The starting design is an 85-residue helical minibinder set against a YchJ family metal-binding protein from an unclassified Thiomicrorhabdus. Every structure and binding outcome here is a computational prediction, and none comes from an experiment.

Target: MIDEQECDCGSGKSFTECCGPILAGKKVAESAEALMRSRYCAFKRKNESYLLASWANETRPESIEFTPDLEWVKLQINGRKMGRKKDSEGWVTFVAHYRMGQSGLTGYLHEKSYFRKEADGLWRYVDGEVKSS

Starting design: DKKIEKFIKKKLKKFMEKKNPNPEEVHLFIMRVLIIVDSELIKEIKKHHHHHHHHNHEDREYIHRKLKKYKRMLEKELKEYMKNQ

The binder lays its second helix across the target. At one end, its Glu24 sits by target Phe43, Glu111 and Tyr125. Midway, its Met31 nestles against target Thr67, Leu70 and Tyr98, and its Arg32 forms a salt bridge with target Glu65. Farther along, its Asp38 meets the target loop from Gly101 to Ser103. The third helix brings His64 and its neighbours to that loop and to target Leu105. Each trial edits the current lead, the best binder so far, beginning with this one.

Consider Asp38 to Gln with Ser39 to His. Do they raise, lower or preserve binding? They lower predicted binding sharply. Asp38 hydrogen-bonds to the backbone of target Gln102 and Ser103 and to the Ser103 hydroxyl, while binder Ser39 has no steady partner. The variant cannot be placed reliably on the target. A carboxylate may suit this loop better than a longer, neutral amide, though the two edits cannot be separated.

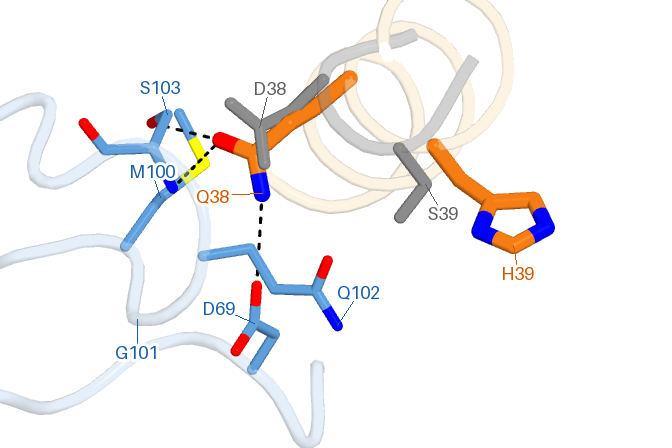
Asp38 to Gln and Ser39 to His beside target Met100 to Ser103, with old side chains gray, new ones orange and target residues blue. The close-ups each come from a single predicted structure, whose polar contacts are dashed; the text counts only contacts that most of the models share.

Do Asn22 to Ser, Leu28 to Pro and Ile63 to Phe strengthen binding? No, predicted binding gets much weaker. Originally, Asn22 grazes the target from a loop, Ile63 rests on target Ser103, and the Leu28 backbone hydrogen-bonds to target Thr67. No convincing complex emerges after the edits. Proline is a natural suspect, since it lacks an amide hydrogen and could distort the second helix.

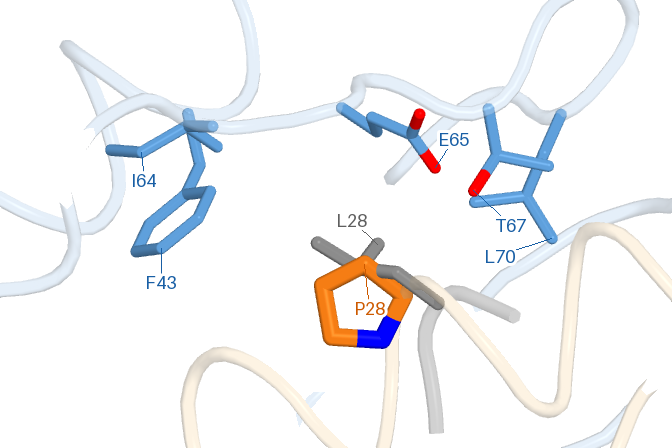
Leu28 to Pro near target Phe43, Ile64 and Thr67.

If you tried Arg32 to Asp with Leu67 to Ile, what would you anticipate? The prediction is a steep decline. Arg32 pairs with target Glu65 and Leu67 leans on target Leu105, whereas the variant has no dependable placement. Aspartate would put one acid near another, so repulsion is plausible, although the branched isoleucine might also fit poorly in the third helix.

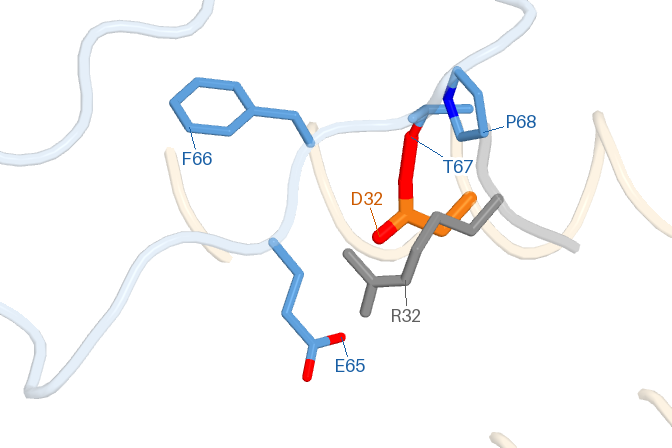
Arg32 to Asp beside target Glu65 to Pro68.

Will Leu34 to Val and His64 to Phe let the binder engage more strongly? No, it is predicted to engage far less strongly. Valine keeps leucine's contact with target Met100. Phenylalanine lies along target Ser103, Gly104 and Leu105, but cannot make histidine's hydrogen bonds to Ser103 and the Leu105 backbone. This stretch seems to reward a polar partner, though the shorter valine may share the blame.

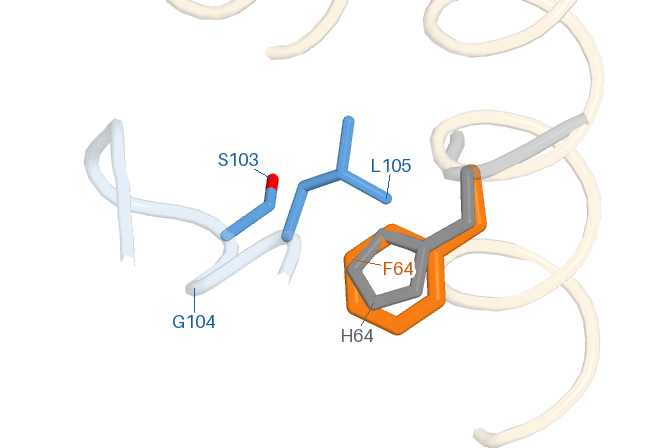
His64 to Phe against target Ser103, Gly104 and Leu105.

Consider Leu28 to Phe, Met31 to Glu and Arg60 to Ala. Does binding rise, fall or hold? Predicted binding falls a long way. Beforehand, Leu28 bonds through its backbone to target Thr67, Met31 lies against target Leu70 and Tyr98, and Arg60 only brushes target Ser103. The new contacts are too uncertain to describe. Pushing a charge into methionine's largely nonpolar seat is one likely cost.

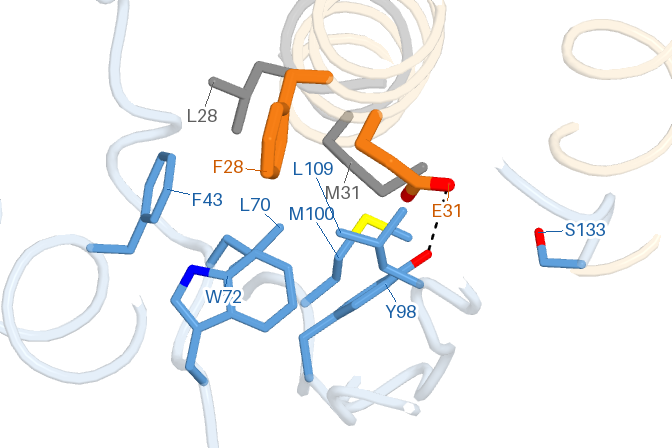
Met31 to Glu and Leu28 to Phe among target Phe43, Leu70, Trp72 and Tyr98.

Do Asp38 to Gln and His64 to Leu strengthen binding? No, computed binding gets far weaker. Both original side chains hydrogen-bond to target Ser103, each from its own helix, and without them the binder finds no clear position. Glutamine removes the charge and leucine has no polar group, so the grip on this loop probably loosens from both sides.

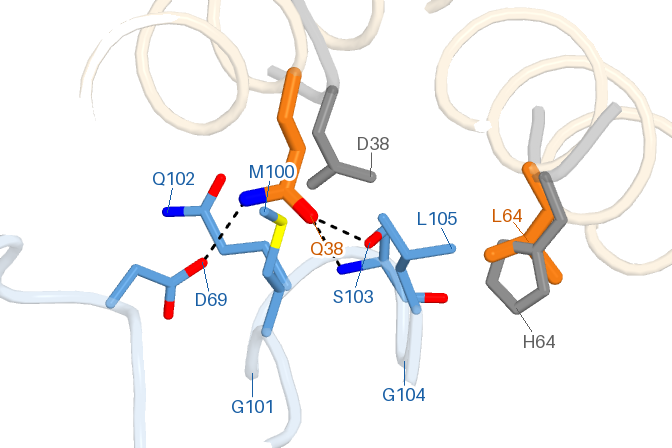
Asp38 to Gln and His64 to Leu around target Met100 to Leu105.

What would you expect from Leu28 to Arg, Asp38 to Ala and Ile63 to Val? A large decline is predicted. Leu28 normally meets target Thr67, while Asp38 and Ile63 meet target Ser103, but this variant's arrangement is unresolved. Alanine cannot supply aspartate's hydrogen bonds, and arginine adds charge where there was none. Either could contribute.

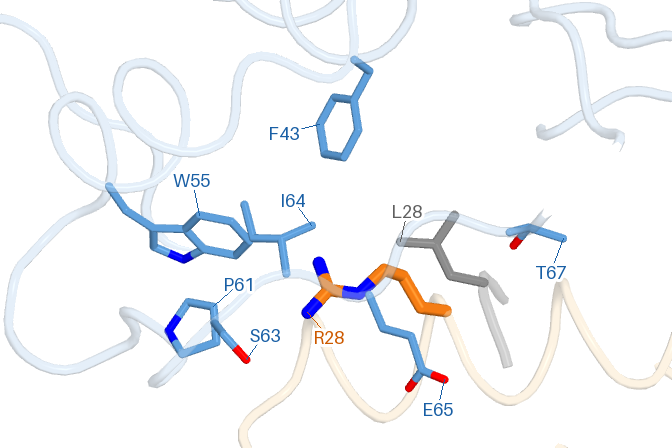
Leu28 to Arg near target Phe43, Trp55, Ile64 and Glu65.

Will Asn22 to Arg, Glu24 to Ala and Ile35 to Phe give a stronger hold? No, the modelled hold is weaker. Arg22 settles on target Thr59, which asparagine only grazed, and Phe35 adds target Thr67 and Pro68 to isoleucine's partners, Asp69 and Met100. However, Ala24 gives up target Phe43 and Glu111 and scarcely reaches Tyr125. Lost packing there may outweigh the relief from like charges, or the bulky phenylalanine may disturb its neighbours.

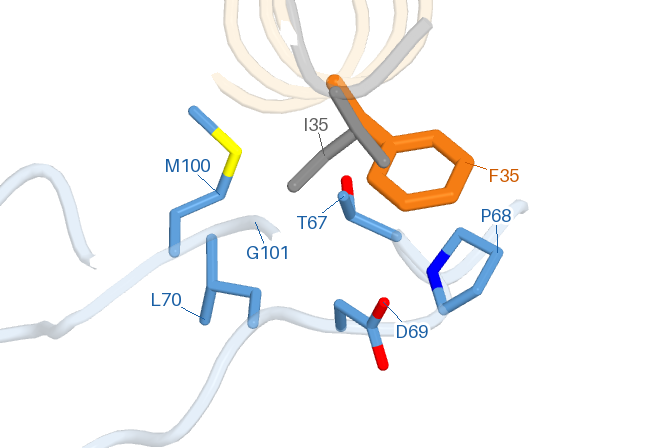
Ile35 to Phe beside target Thr67, Pro68, Asp69 and Met100.

Consider Glu25 to Arg, Arg32 to Trp and Lys71 to Glu. Do they raise, lower or preserve binding? They lower predicted binding greatly. Binder position 25 still touches target Pro61, and position 71 remains peripheral. Trp32 keeps contact with target Thr67 but loses the salt bridge and hydrogen bond to Glu65. That loss may matter, as may the disappearance of binder His64's bond to the target Ser103 backbone.

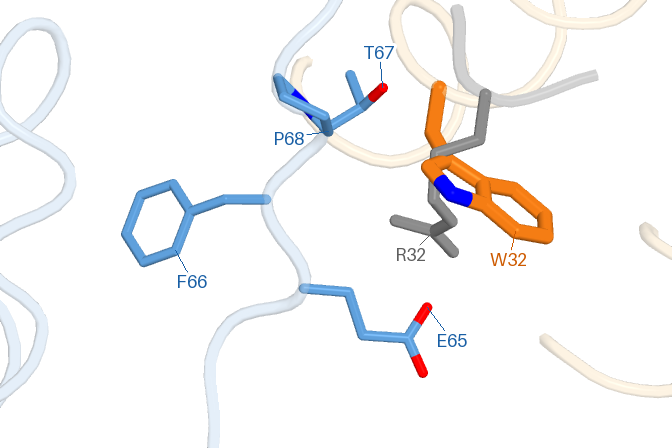
Arg32 to Trp beside target Glu65 to Pro68.

Do Asn22 to Met, Pro23 to Glu and His64 to Ile strengthen binding? No, predicted binding gets weaker. Met22 makes fuller contact than asparagine, reaching target Thr59 and Asp127. Glu23 keeps proline's contact with target Val130 and adds a hydrogen bond to its backbone. Ile64, though, drops histidine's hydrogen bonds and hardly reaches target Ser103 and Leu105. Gains at one end apparently fail to repay losses at the other.

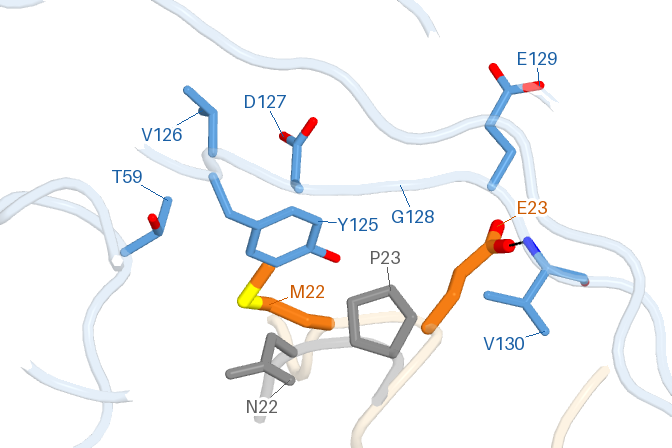
Pro23 to Glu and Asn22 to Met near target Thr59, Asp127, Glu129 and Val130.

If you tried Arg32 to Phe with Lys68 to Arg, what would follow? A decline in computed binding. Arg68 rests on target Leu105 just as lysine does, but Phe32 loses target Glu65 and merely skims Thr67. Because the other edit is conservative, replacing the long, positive Arg32 is the likelier cause.

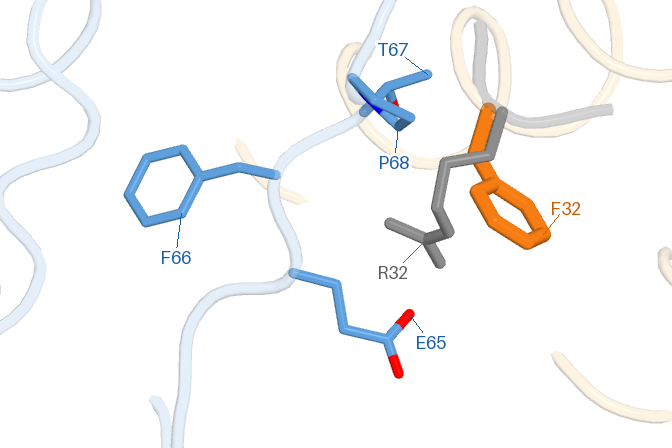
Arg32 to Phe beside target Glu65 to Pro68.

Will Asn22 to Phe, Leu28 to His and Lys71 to Ser let the binder engage more strongly? No, less strongly, by prediction. Binder positions 22 and 71 go from glancing contacts to no steady ones. His28 only brushes target Glu65 and Thr67, and the backbone hydrogen bond to Thr67 is gone. A side chain can affect a backbone bond by shifting how a helix sits, which may be happening here. The starting design is still the current lead.

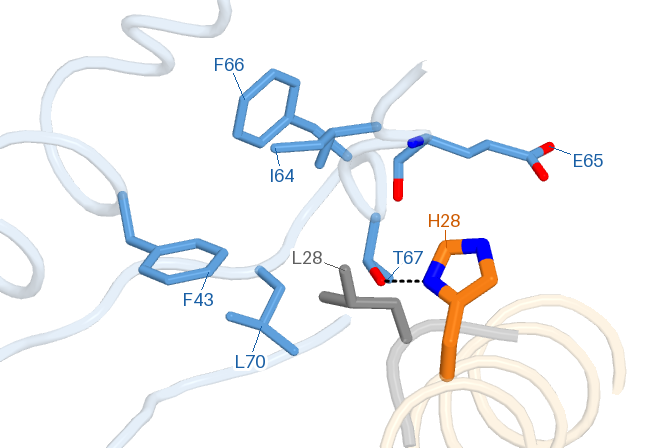
Leu28 to His near target Phe43, Glu65 and Thr67.

Consider Met31 to Asp with Asp38 to Asn. Does binding rise, fall or hold? Predicted binding falls steeply. No trustworthy bound arrangement remains, so we can reason only from the old contacts. Aspartate would bring a short, charged group to target Leu70 and Tyr98, while asparagine would offer the target's Gln102 and Ser103 a similar shape without the charge. Either or both could be responsible.

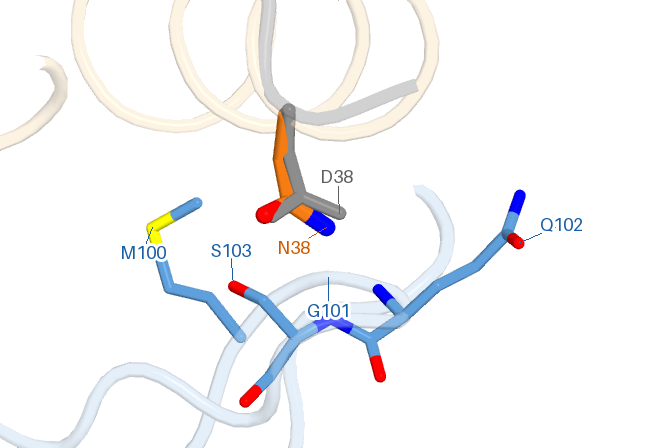
Asp38 to Asn beside target Met100 to Ser103, with the variant overlaid on the earlier design's pose.

Do Glu24 to Arg and Ile35 to Glu strengthen binding? Yes, they strengthen predicted binding. Where Glu24 faced a like charge in target Glu111, Arg24 forms a salt bridge, and it lies against target Phe43, Trp55 and Leu109. Glu35 retains isoleucine's contacts with target Asp69 and Met100, adds Thr67 and Pro68, and hydrogen-bonds to the Asp69 backbone. Each new residue also has a like charge nearby, target Arg39 and Asp69 respectively. The charge reversal is an attractive explanation, but neither edit is tested alone. Both pass into the current lead.

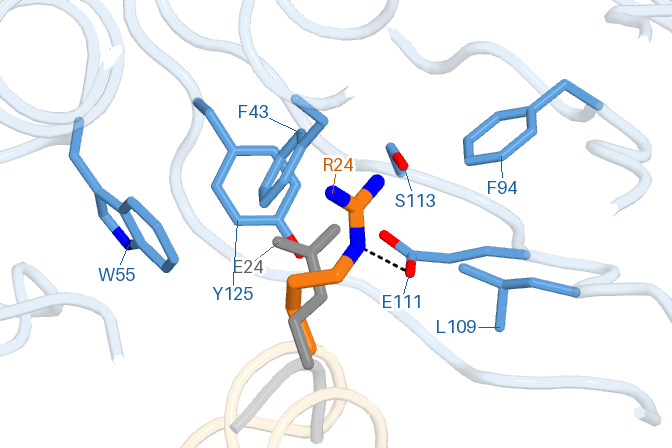
Glu24 to Arg among target Phe43, Trp55, Leu109 and Glu111.

What would you anticipate from His27 to Gln, Ile42 to Thr and His55 to Leu? An improvement in predicted binding. Gln27 keeps target Leu109 and trades Trp72 for Val130 and a hydrogen bond to Ser133, while binder Met31 picks up target Trp72. Thr42 stays on target Gln102. Leu55, in a binder loop where histidine had no steady partner, reaches target Gln102 and Ser103, and binder Lys46 now hydrogen-bonds to that glutamine. These gains seem to outweigh Arg24's departure from target Phe43 and Trp55 and the loss of Glu35's hydrogen bond. All three edits join the current lead.

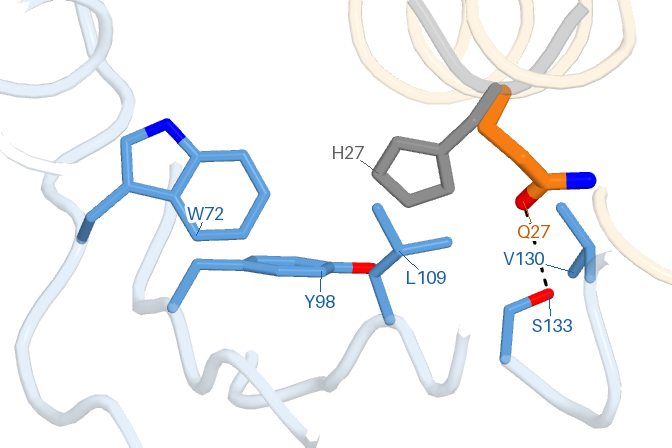
His27 to Gln among target Trp72, Leu109, Val130 and Ser133.

Will Arg60 to Lys, His64 to Gln and Lys68 to Arg let the binder engage more strongly? No, it is predicted to engage about as strongly. Lys60 still rests on target Ser103, and Arg68 meets target Leu105 more fully than lysine does. Gln64 loses the bond to the target Ser103 side chain but keeps the one to its backbone, which may be why it is tolerated where the nonpolar replacements accompanied declines. The current lead stays unchanged.

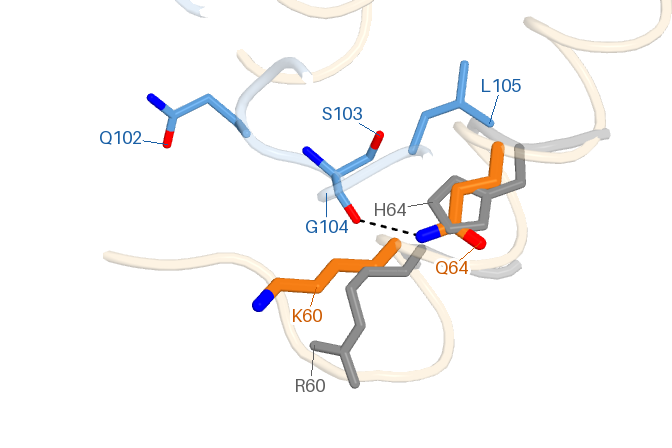
His64 to Gln and Arg60 to Lys beside target Gln102 to Leu105.

The best design overall carries Glu24 to Arg, His27 to Gln, Ile35 to Glu, Ile42 to Thr and His55 to Leu. It is predicted to bind far better than the start, and its interface is modelled with confidence.

Final design: DKKIEKFIKKKLKKFMEKKNPNPREVQLFIMRVLEIVDSELTKEIKKHHHHHHHLNHEDREYIHRKLKKYKRMLEKELKEYMKNQ

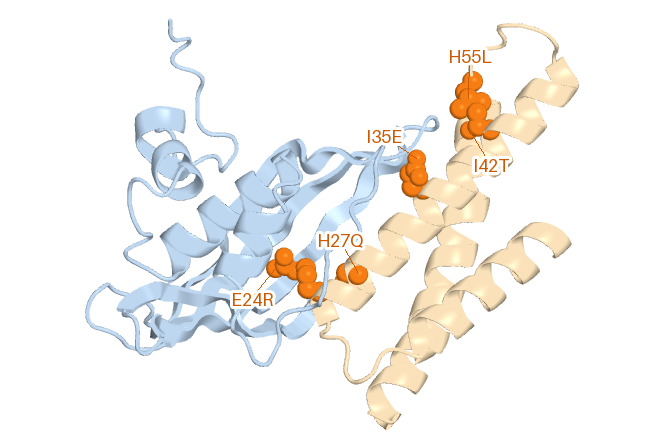
The whole final complex, with the target pale blue, the binder pale orange and side chains that differ from the start as orange spheres.

What, then, does this target want from a binder? The predictions favor a nonpolar centre with well-placed polar groups around it. In that centre, binder Leu28 meets target Phe43, Met31 meets target Leu70, Trp72 and Tyr98, and Leu34 meets target Met100. At the target loop around Ser103, they favor aspartate at binder position 38 and a hydrogen-bonding residue, histidine or glutamine, at 64. They also favor arginine at 24, facing target Glu111, together with glutamate at 35, and the combination of glutamine at 27, threonine at 42 and leucine at 55.

Arginine is the preferred choice among those tried at binder position 32, although its salt bridge is absent from the final model and so may not be the whole reason. The predictions disfavor designs with an acid at 31, an acid or aromatic ring at 32, a neutral replacement at 38, a nonpolar residue at 64, or proline, arginine or a ring at 28. Since every trial combines edits, these preferences are firmest where different combinations point the same way.